Mutating a nanobody against a cytosolic protein from Psychroflexus

The target was a cytosolic protein from Psychroflexus: MGLIDKIFGKKETEESQNPSLWKKLTSTDQINVIKDLSKDKKIIIFKHSTRCGISGMVWRQFQSKVKDREDVLYFYVDILAHRDVSDALMHEFQVIHQSPQLIILDNELVVSHASHSAINAIDF

The starting nanobody, numbered sequentially rather than by an antibody scheme, was: EVQLVESGGGLVQTGDSLRLSCAASGSIVSRSSMAWFRQAPGKQRELVARVTVSGKASYADFAKVRFTISRDTAKQTVYLQMSSLRPEDTAVYYCAVIDDVDLYWGQGTQVTVSS

Here is the predicted structure of the unmutated complex.
């Protein structure tokens, strides 16, 4: 929880378990932040549709494979709630939108991407 | 209460330098990463520079040579030194607090660079 949330009374909610591993992208301004962060760490972005059962199954399977690593940051996009973020990712990184989709950034470049069940074959 | 107040903008000529300041309330600069963004007319807002809590700076490619971000934690102020300004640097410049990846904005200061 950041100072800003405490000062403005925003909360927090609840969330979720192991939620501190995954951070939500909800604004296109954050894309510039994650590009900058990718200069120091590998960035994992998972795009997911909450209304698609196949997307949910791929997501759950992927979560069981990831580890909390200091050299990796994990980001999640709910593409139904934040189509603008999903569209901006496609335009910025030149990866045609699919759902579910994994995009991996290193030093501002896409070093790998996969969609659907291929997501769970990716090593990073 | 969080306040970010940008100042130092104005009308300048190509080749000029400007220093923007962002005064932050409380101890925000000591406890959070800070950034400068800019938004030119008709364009999306873009990151210019970021400084971490530990003082490490990073820059967008267009800013890497000509702009320097710095901070003074005693004054809770973040600066953007801009050199060799060009007409394409014309924009509203925003100070921001970065809390993890969430962004909180000041009101912005206009920089206009004429030929």
């Amino acid at each position: 929880m950041g100072l800003i949330d405490k000062i403005f009374g925003k909360k927090e909610t609840e969330e979720s378990q192991n939620p501190s591993l995954w951070k939500k992208l909800t604004s296109t301004d954050q894309i510039n932040v994650i590009k900058d962060l990718s200069k120091d760490k590998k960035i994992i972005i998972f795009k997911h549709s909450t209304r698609c059962g196949i997307s949910g199954m791929v997501w759950r399977q992927f979560q069981s494979k990831v580890k909390d690593r200091e050299d990796v940051l994990y980001f999640y996009v709910d593409i139904l709630a934040h189509r603008d973020v999903s569209d901006a990712l496609m335009h910025e990184f030149q990866v045609i939108h699919q759902s579910p989709q994994l995009i991996i950034l290193d030093n501002e470049l896409v070093v790998s991407h996969a969609s659907h069940s291929a997501i769970n074959a990716i090593d990073f | 209460e969080v306040q970010l107040v940008e100042s130092g903008g104005g009308l300048v000529q190509t080749g000029d330098s400007l220093r923007l300041s962002c005064a932050a309330s409380g101890s925000i600069v000591s406890r959070s990463s800070m950034a400068w963004f800019r938004q030119a007319p008709g364009k999306q807002r873009e990151l210019v520079a970021r400084v971490t809590v530990s003082g490490k700076a990073s820059y967008a490619d267009f800013a890497k040579v000509r702009f320097t971000i710095s901070r003074d934690t005693a004054k809770q102020t973040v600066y953007l030194q801009m050199s060799s300004l060009r007409p394409e640097d014309t924009a509203v410049y925003y100070c921001a607090v970065i809390d993890d990846v969430d962004l909180y904005w000041g009101q912005g200061t206009q920089v206009t660079v004429s030929s």

All structures and binding outcomes here were computed predictions, with no experimental measurement behind them.

The first variant changed the nanobody's tyrosine 59 to aspartate and leucine 103 to methionine, and it underperformed the starting design badly in silico. Tyr59 in CDR2 had only grazed target Lys39, while Leu103 in CDR3 had rested against target Asp29 and Val33. The variant had no reliable modelled placement, so neither mutation could be singled out, and the starting sequence remained the working design.

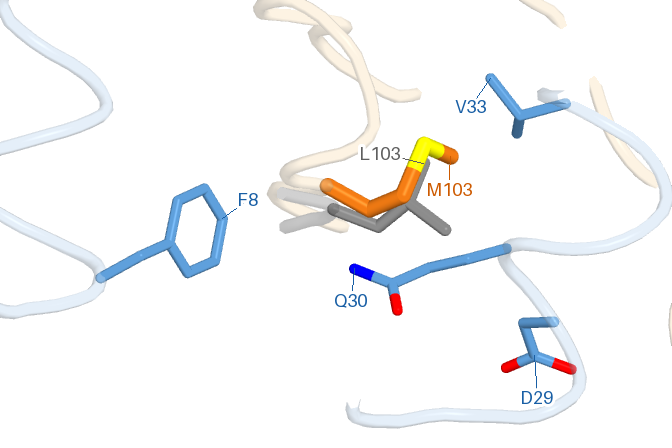
Leucine 103 to methionine, with the old side chain in gray, the new one in orange, and target Phe8, Asp29, Gln30 and Val33 in blue. The close-ups each come from a single predicted structure, whose polar contacts are dashed; the discussion ignores those that don't recur across predictions.

Mutating aspartate 102 to serine, in CDR3, made the modelled interaction much weaker. Asp102 had barely reached target Gln30, yet without it the nanobody had no dependable position on the target. So faint a contact did not explain the loss. The carboxylate may have mattered for the loop's shape or its overall charge.

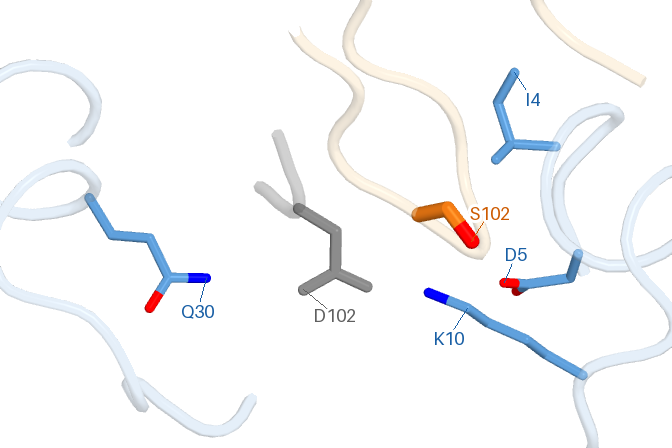
Aspartate 102 to serine, overlaid on the earlier pose, with target Ile4, Asp5, Lys10 and Gln30.

Lysine 56 to tyrosine together with aspartate 102 to tyrosine underperformed by a wide margin in silico. Lys56 in CDR2 had formed a salt bridge with target Asp40, which a neutral tyrosine cannot do, and position 102 again lost its charge beside target Gln30. Either could have been responsible, and the new complex was too uncertain to read.

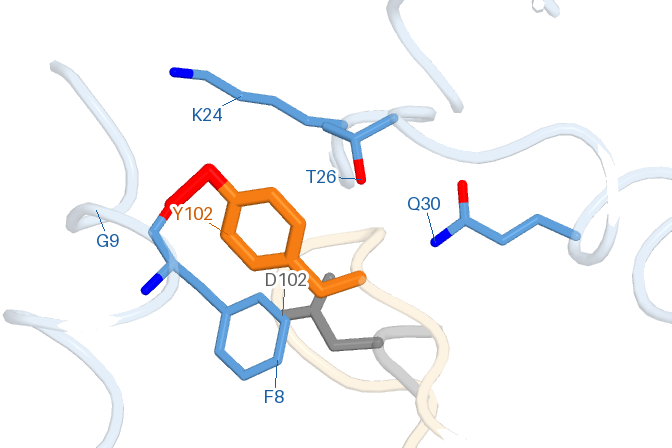
Aspartate 102 to tyrosine, with target Phe8, Gly9, Lys24, Thr26 and Gln30.

With serine 58 changed to aspartate and tyrosine 59 to histidine, the modelled interaction got far weaker. Ser58 in CDR2 had hydrogen bonded to target Asp36, and Tyr59 had brushed target Lys39. No trustworthy arrangement emerged for the variant. Repulsion between the new aspartate and target Asp36 was a plausible cause, although the histidine could have contributed.

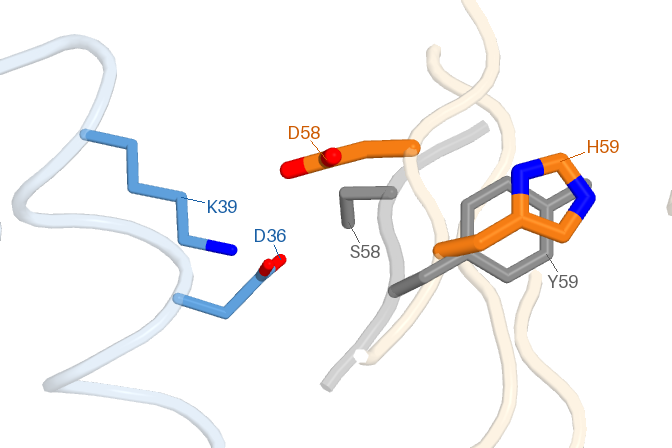
Serine 58 to aspartate and tyrosine 59 to histidine, with target Asp36 and Lys39.

Leucine 103 to alanine, on its own, heavily underperformed the working design in silico. The leucine had covered target Asp29 and Val33, and trimming it to a methyl group left no convincing bound structure. This suggested that the site needed nonpolar bulk against the target helix.

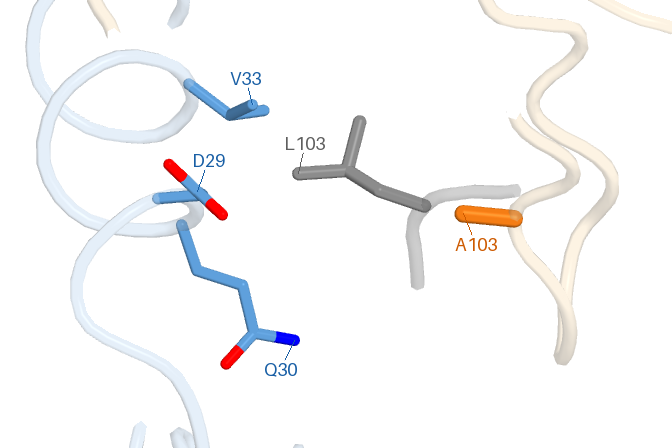
Leucine 103 to alanine, overlaid on the earlier pose, with target Asp29, Gln30 and Val33.

The next variant combined aspartate 99 to tyrosine with aspartate 102 to glutamate, and its modelled interaction was weaker. Asp99 in CDR3 had sat near the like charge of target Asp5, so removing it might have relieved some repulsion. Glutamate preserved the charge at 102, near target Gln30, on a longer side chain. The new contacts were uncertain, and the two effects could not be separated.

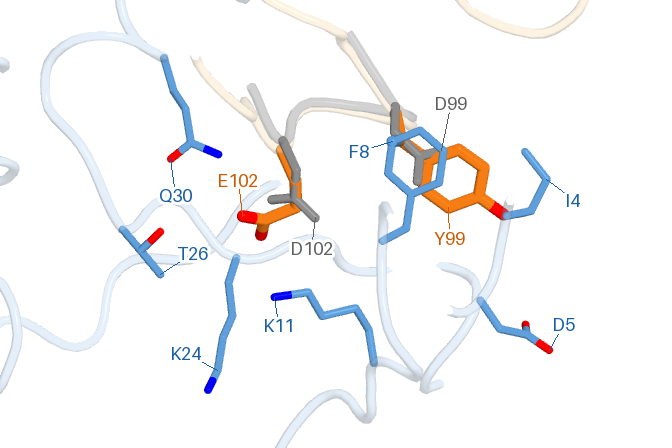
Aspartate 99 to tyrosine and aspartate 102 to glutamate, with target Ile4, Asp5, Phe8, Lys11, Lys24, Thr26 and Gln30.

Arginine 31 to lysine plus leucine 103 to isoleucine greatly outperformed the working design in silico. Arg31 in CDR1 had leaned on target Leu3, whereas Lys31 had no consistent partner. Ile103 kept the leucine's contacts with target Asp29 and Val33 and added Gln30. The nanobody also shifted, and its framework Val2 lost contact with target Ile7 and Phe8. The beta-branched isoleucine may have fitted the helix better, or moving off the target's N-terminal stretch may have helped, but neither mutation was tested alone. Both were carried into the new working design.

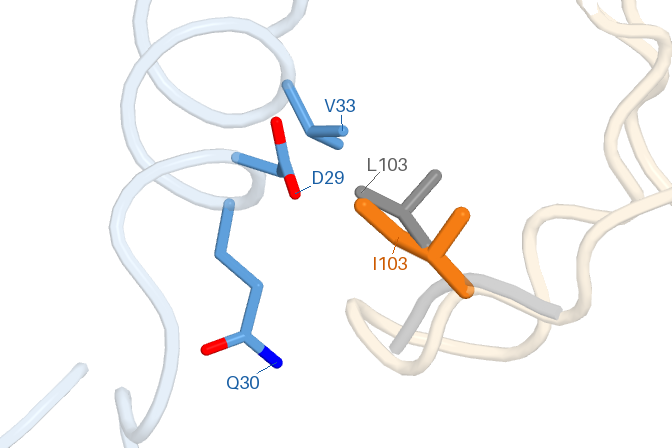
Leucine 103 to isoleucine, with the old nanobody overlaid on the new pose beside target Asp29, Gln30 and Val33.

Changing lysine 56 to glutamine and serine 58 to asparagine left the modelled interaction much weaker. The salt bridge from Lys56 to target Asp40 dwindled to a glancing touch from Gln56. Asn58 still lay against target Asp36, but without the serine's hydrogen bond. Simply being polar was apparently not enough opposite these acidic residues, though each mutation's share of the loss was unknown.

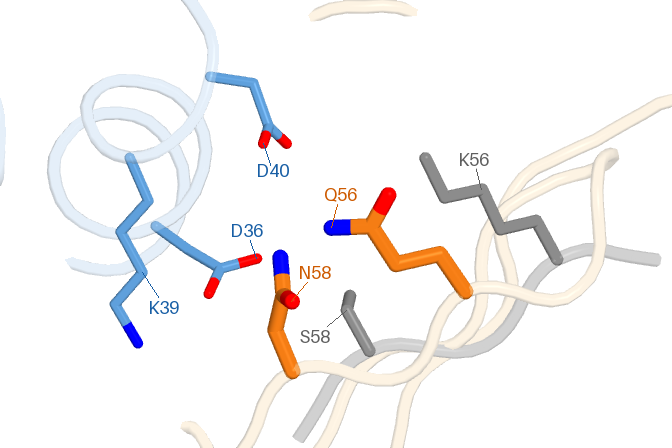
Serine 58 to asparagine and lysine 56 to glutamine, with target Asp36, Lys39 and Asp40.

Aspartate 99 to leucine performed about the same as the working design in silico. In the shifted arrangement, neither Asp99 nor Leu99 made a lasting contact with the target, which probably explained why trading a charge for a hydrophobic group mattered so little. The mutation was not kept.

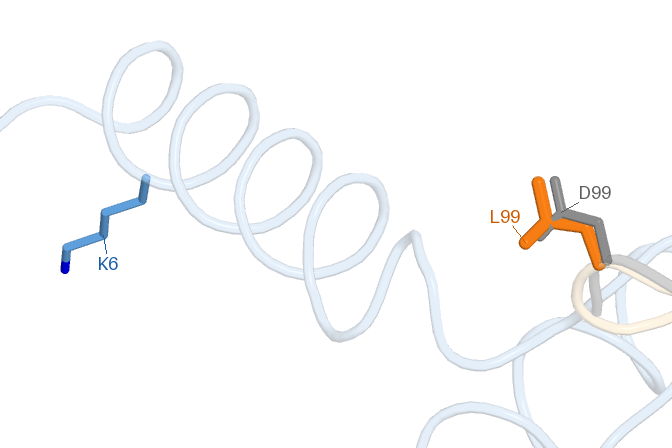
Aspartate 99 to leucine, with target Lys6.

A variant carrying arginine 50 to phenylalanine and aspartate 102 to valine underperformed severely in silico. Arg50 in CDR2 had made a salt bridge with target Asp36, and Asp102 had lightly touched target Gln30. Both replacements were uncharged and nonpolar, and the nanobody could no longer be placed with confidence. Losing the ion pair was a likely cost, but position 102 had already proved sensitive by itself.

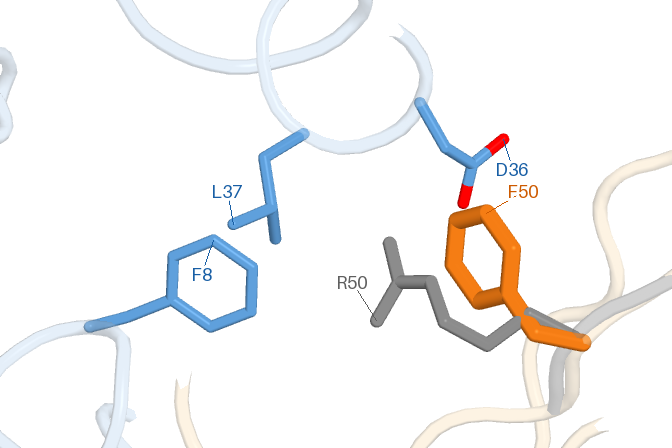
Arginine 50 to phenylalanine, overlaid on the earlier pose, with target Phe8, Asp36 and Leu37.

When aspartate 102 was mutated to asparagine alone, the modelled interaction became far weaker. Asn102 skimmed target Gln30 just as Asp102 had, so the contacts offered no explanation. Asparagine is close to aspartate in size and shape but neutral. Taken with the serine variant, this pointed to a role for the carboxylate itself.

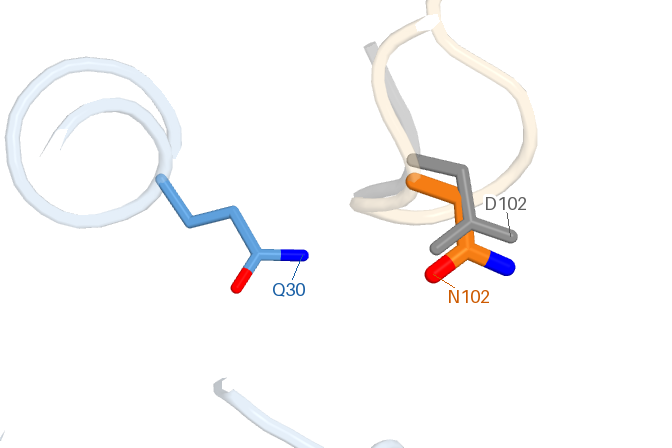
Aspartate 102 to asparagine, with target Gln30.

Valine 101 to isoleucine, in CDR3, outperformed the working design in silico. Val101 had made a backbone hydrogen bond to target Gln30 and nestled against Phe75 on a target strand. Ile101 kept both and also packed against Gln30, Val33 and Ile34 on the target helix. Its extra carbon seemed to fill a largely hydrophobic space between helix and strand. This variant became the working design.

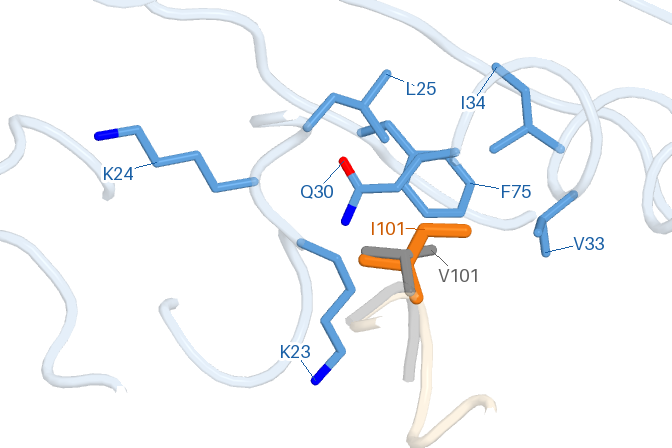
Valine 101 to isoleucine, with the old nanobody overlaid on the new pose beside target Lys23, Lys24, Leu25, Gln30, Val33, Ile34 and Phe75.

Mutating tyrosine 104 to arginine left the modelled interaction essentially unchanged. Although this CDR3 position adjoined the nanobody's Ile103, neither tyrosine nor arginine engaged the target consistently. The added positive charge apparently found no partner, and Tyr104 stayed.

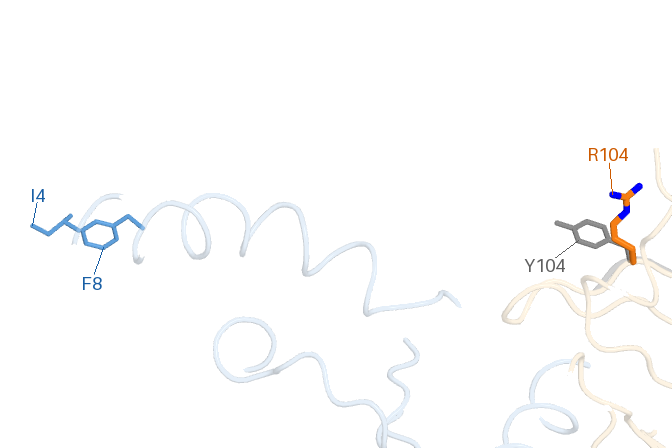
Tyrosine 104 to arginine, with target Ile4 and Phe8.

Pairing arginine 50 to tyrosine with tyrosine 104 to tryptophan made the modelled interaction much weaker. Tyrosine could not reproduce the salt bridge from Arg50 to target Asp36, and no credible complex was predicted. Since Tyr104 had no regular target contact and had tolerated arginine, position 50 was the likelier cause, though a bulky tryptophan could have brought its own problems.

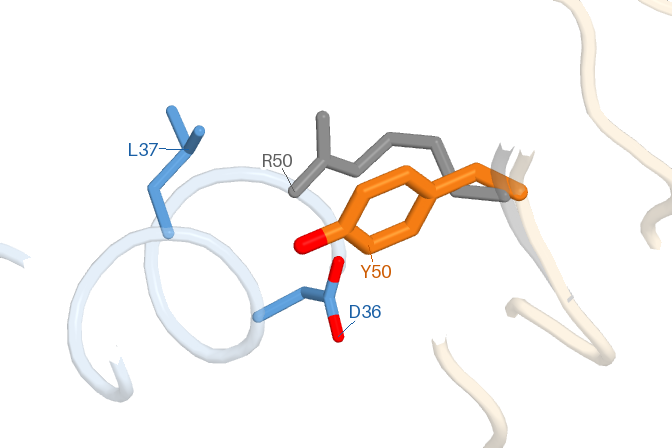
Arginine 50 to tyrosine, overlaid on the earlier pose, with target Asp36 and Leu37.

Aspartate 99 to glycine with isoleucine 101 to alanine underperformed sharply in silico. Asp99 had not been holding the target, but Ile101 had been lodged among target Gln30, Val33, Ile34 and Phe75. The variant's binding geometry was unresolved. Alanine probably left that space underfilled, and glycine may also have made CDR3 more flexible.

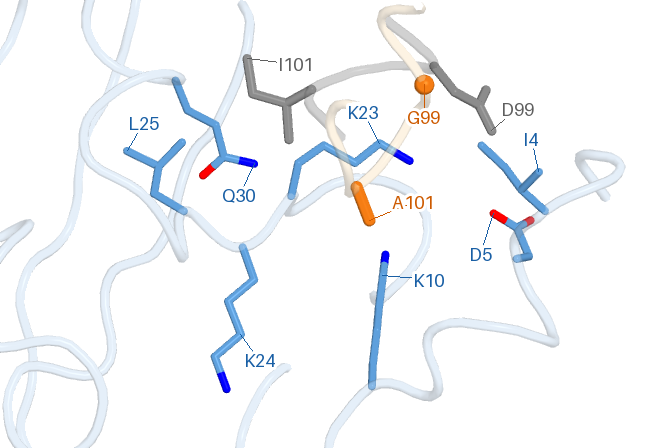
Isoleucine 101 to alanine and aspartate 99 to glycine, overlaid on the earlier pose, with target Ile4, Asp5, Lys10, Lys23, Lys24, Leu25 and Gln30.

After isoleucine 103 was changed to arginine and tyrosine 104 to leucine, the modelled interaction was far weaker. In the working design, Ile103 lay against target Asp29 and Gln30, while Tyr104 had no steady partner. Arginine might in principle have paired with that aspartate, but no reliable binding mode appeared. A long, charged side chain may have suited this spot poorly, although the leucine's effect was not isolated.

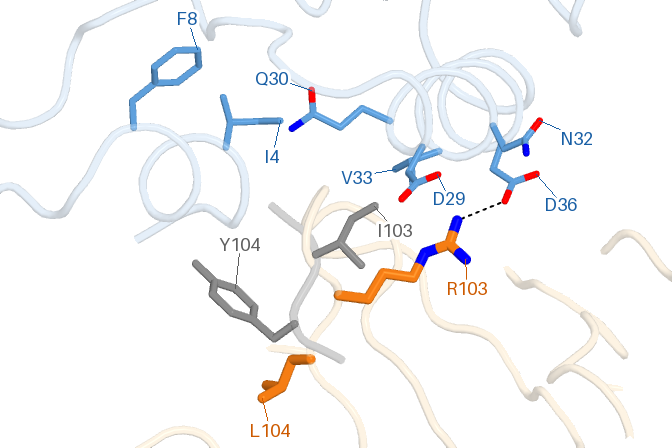
Isoleucine 103 to arginine and tyrosine 104 to leucine, with target Ile4, Phe8, Asp29, Gln30, Asn32, Val33 and Asp36.

Tyrosine 59 to phenylalanine combined with aspartate 99 to histidine made the modelled interaction stronger. By this stage Tyr59 had a backbone hydrogen bond to target Lys39, and Phe59, which lacks only the hydroxyl, retained it. His99, like Asp99, made no persistent target contact. The contacts therefore did not explain the gain or show which mutation produced it. Both joined the working design.

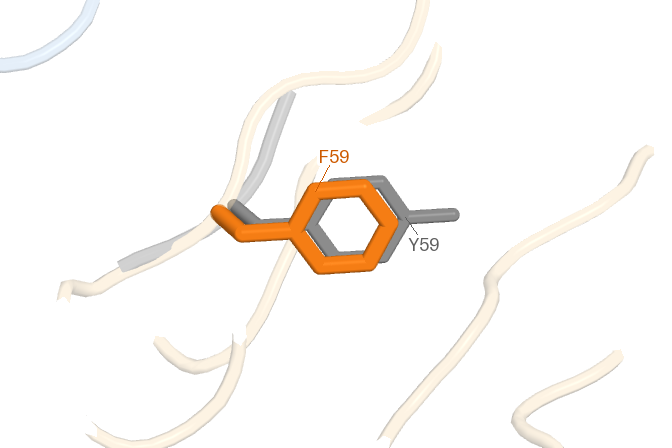
Tyrosine 59 to phenylalanine, with no target residue near enough to be drawn.

Serine 58 to leucine together with phenylalanine 59 to leucine greatly underperformed the working design in silico. Leu58 pressed against target Asp36 but could not make the serine's hydrogen bond, and Leu59 lost the backbone hydrogen bond to target Lys39. Covering a carboxylate with a nonpolar group is generally costly, and the extra bulk at 58 may have displaced the neighboring backbone, but either mutation could have contributed. Neither was kept.

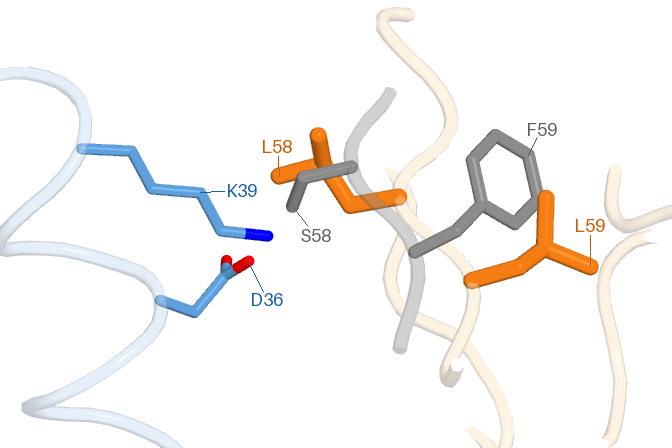
Serine 58 to leucine and phenylalanine 59 to leucine, with target Asp36 and Lys39.

The best design overall carried arginine 31 to lysine, tyrosine 59 to phenylalanine, aspartate 99 to histidine, valine 101 to isoleucine and leucine 103 to isoleucine. It far outperformed the starting nanobody in silico, and its interface was predicted with confidence.

Its sequence was: EVQLVESGGGLVQTGDSLRLSCAASGSIVSKSSMAWFRQAPGKQRELVARVTVSGKASFADFAKVRFTISRDTAKQTVYLQMSSLRPEDTAVYYCAVIHDIDIYWGQGTQVTVSS

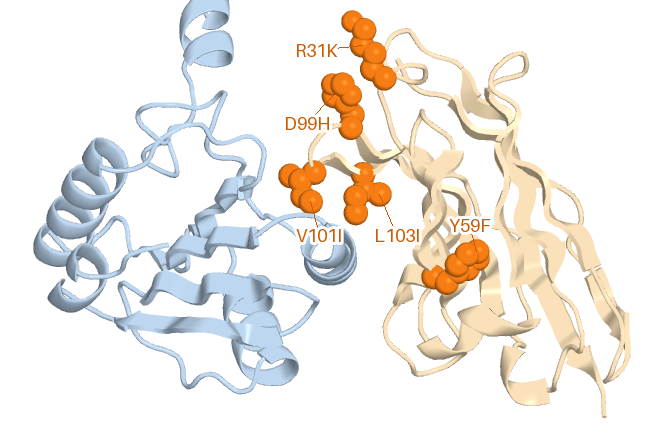
The whole final complex, with the target in pale blue, the nanobody in pale orange and the side chains that differ from the start as orange spheres.

The predictions favored a binder that met the acidic residues along the target's helical stretch from Asp29 to Asp40 with positive charges and hydrogen bonds. The nanobody's Arg45, Arg50 and Lys56 formed salt bridges with target Asp29, Asp36 and Asp40, respectively. The small, polar Ser58 hydrogen bonded to target Asp36, and a backbone hydrogen bond to target Lys39 was seen with either tyrosine or phenylalanine at 59. Away from the helix, the nanobody's Asp100 paired with Lys23 in a target loop.

They also favored branched hydrophobic side chains in CDR3. The clearest case was isoleucine at 101, against target Val33, Ile34 and Phe75. Ile98 sat on target Val33, and Ile103, whose gain came jointly with Lys31, sat on target Asp29 and Gln30. From the framework, Leu47 covered target Asn32 and Asp36, and Trp105 covered target Asp29. Nanobody positions 45, 47, 98, 100 and 105 were never mutated, so their importance was inferred from contacts alone.

The changes to avoid, according to these predictions, were shrinking position 103 and replacing Asp102, which seemed to need its carboxylate despite hardly touching the target. Paired mutations also argued, less directly, against removing the positive charge at 50 or 56, putting an acidic or larger residue at 58, shrinking 101 or adding a charge at 103. Positions 99 and 104 each accepted a very different side chain with little predicted effect, which made them the most plausible places to vary.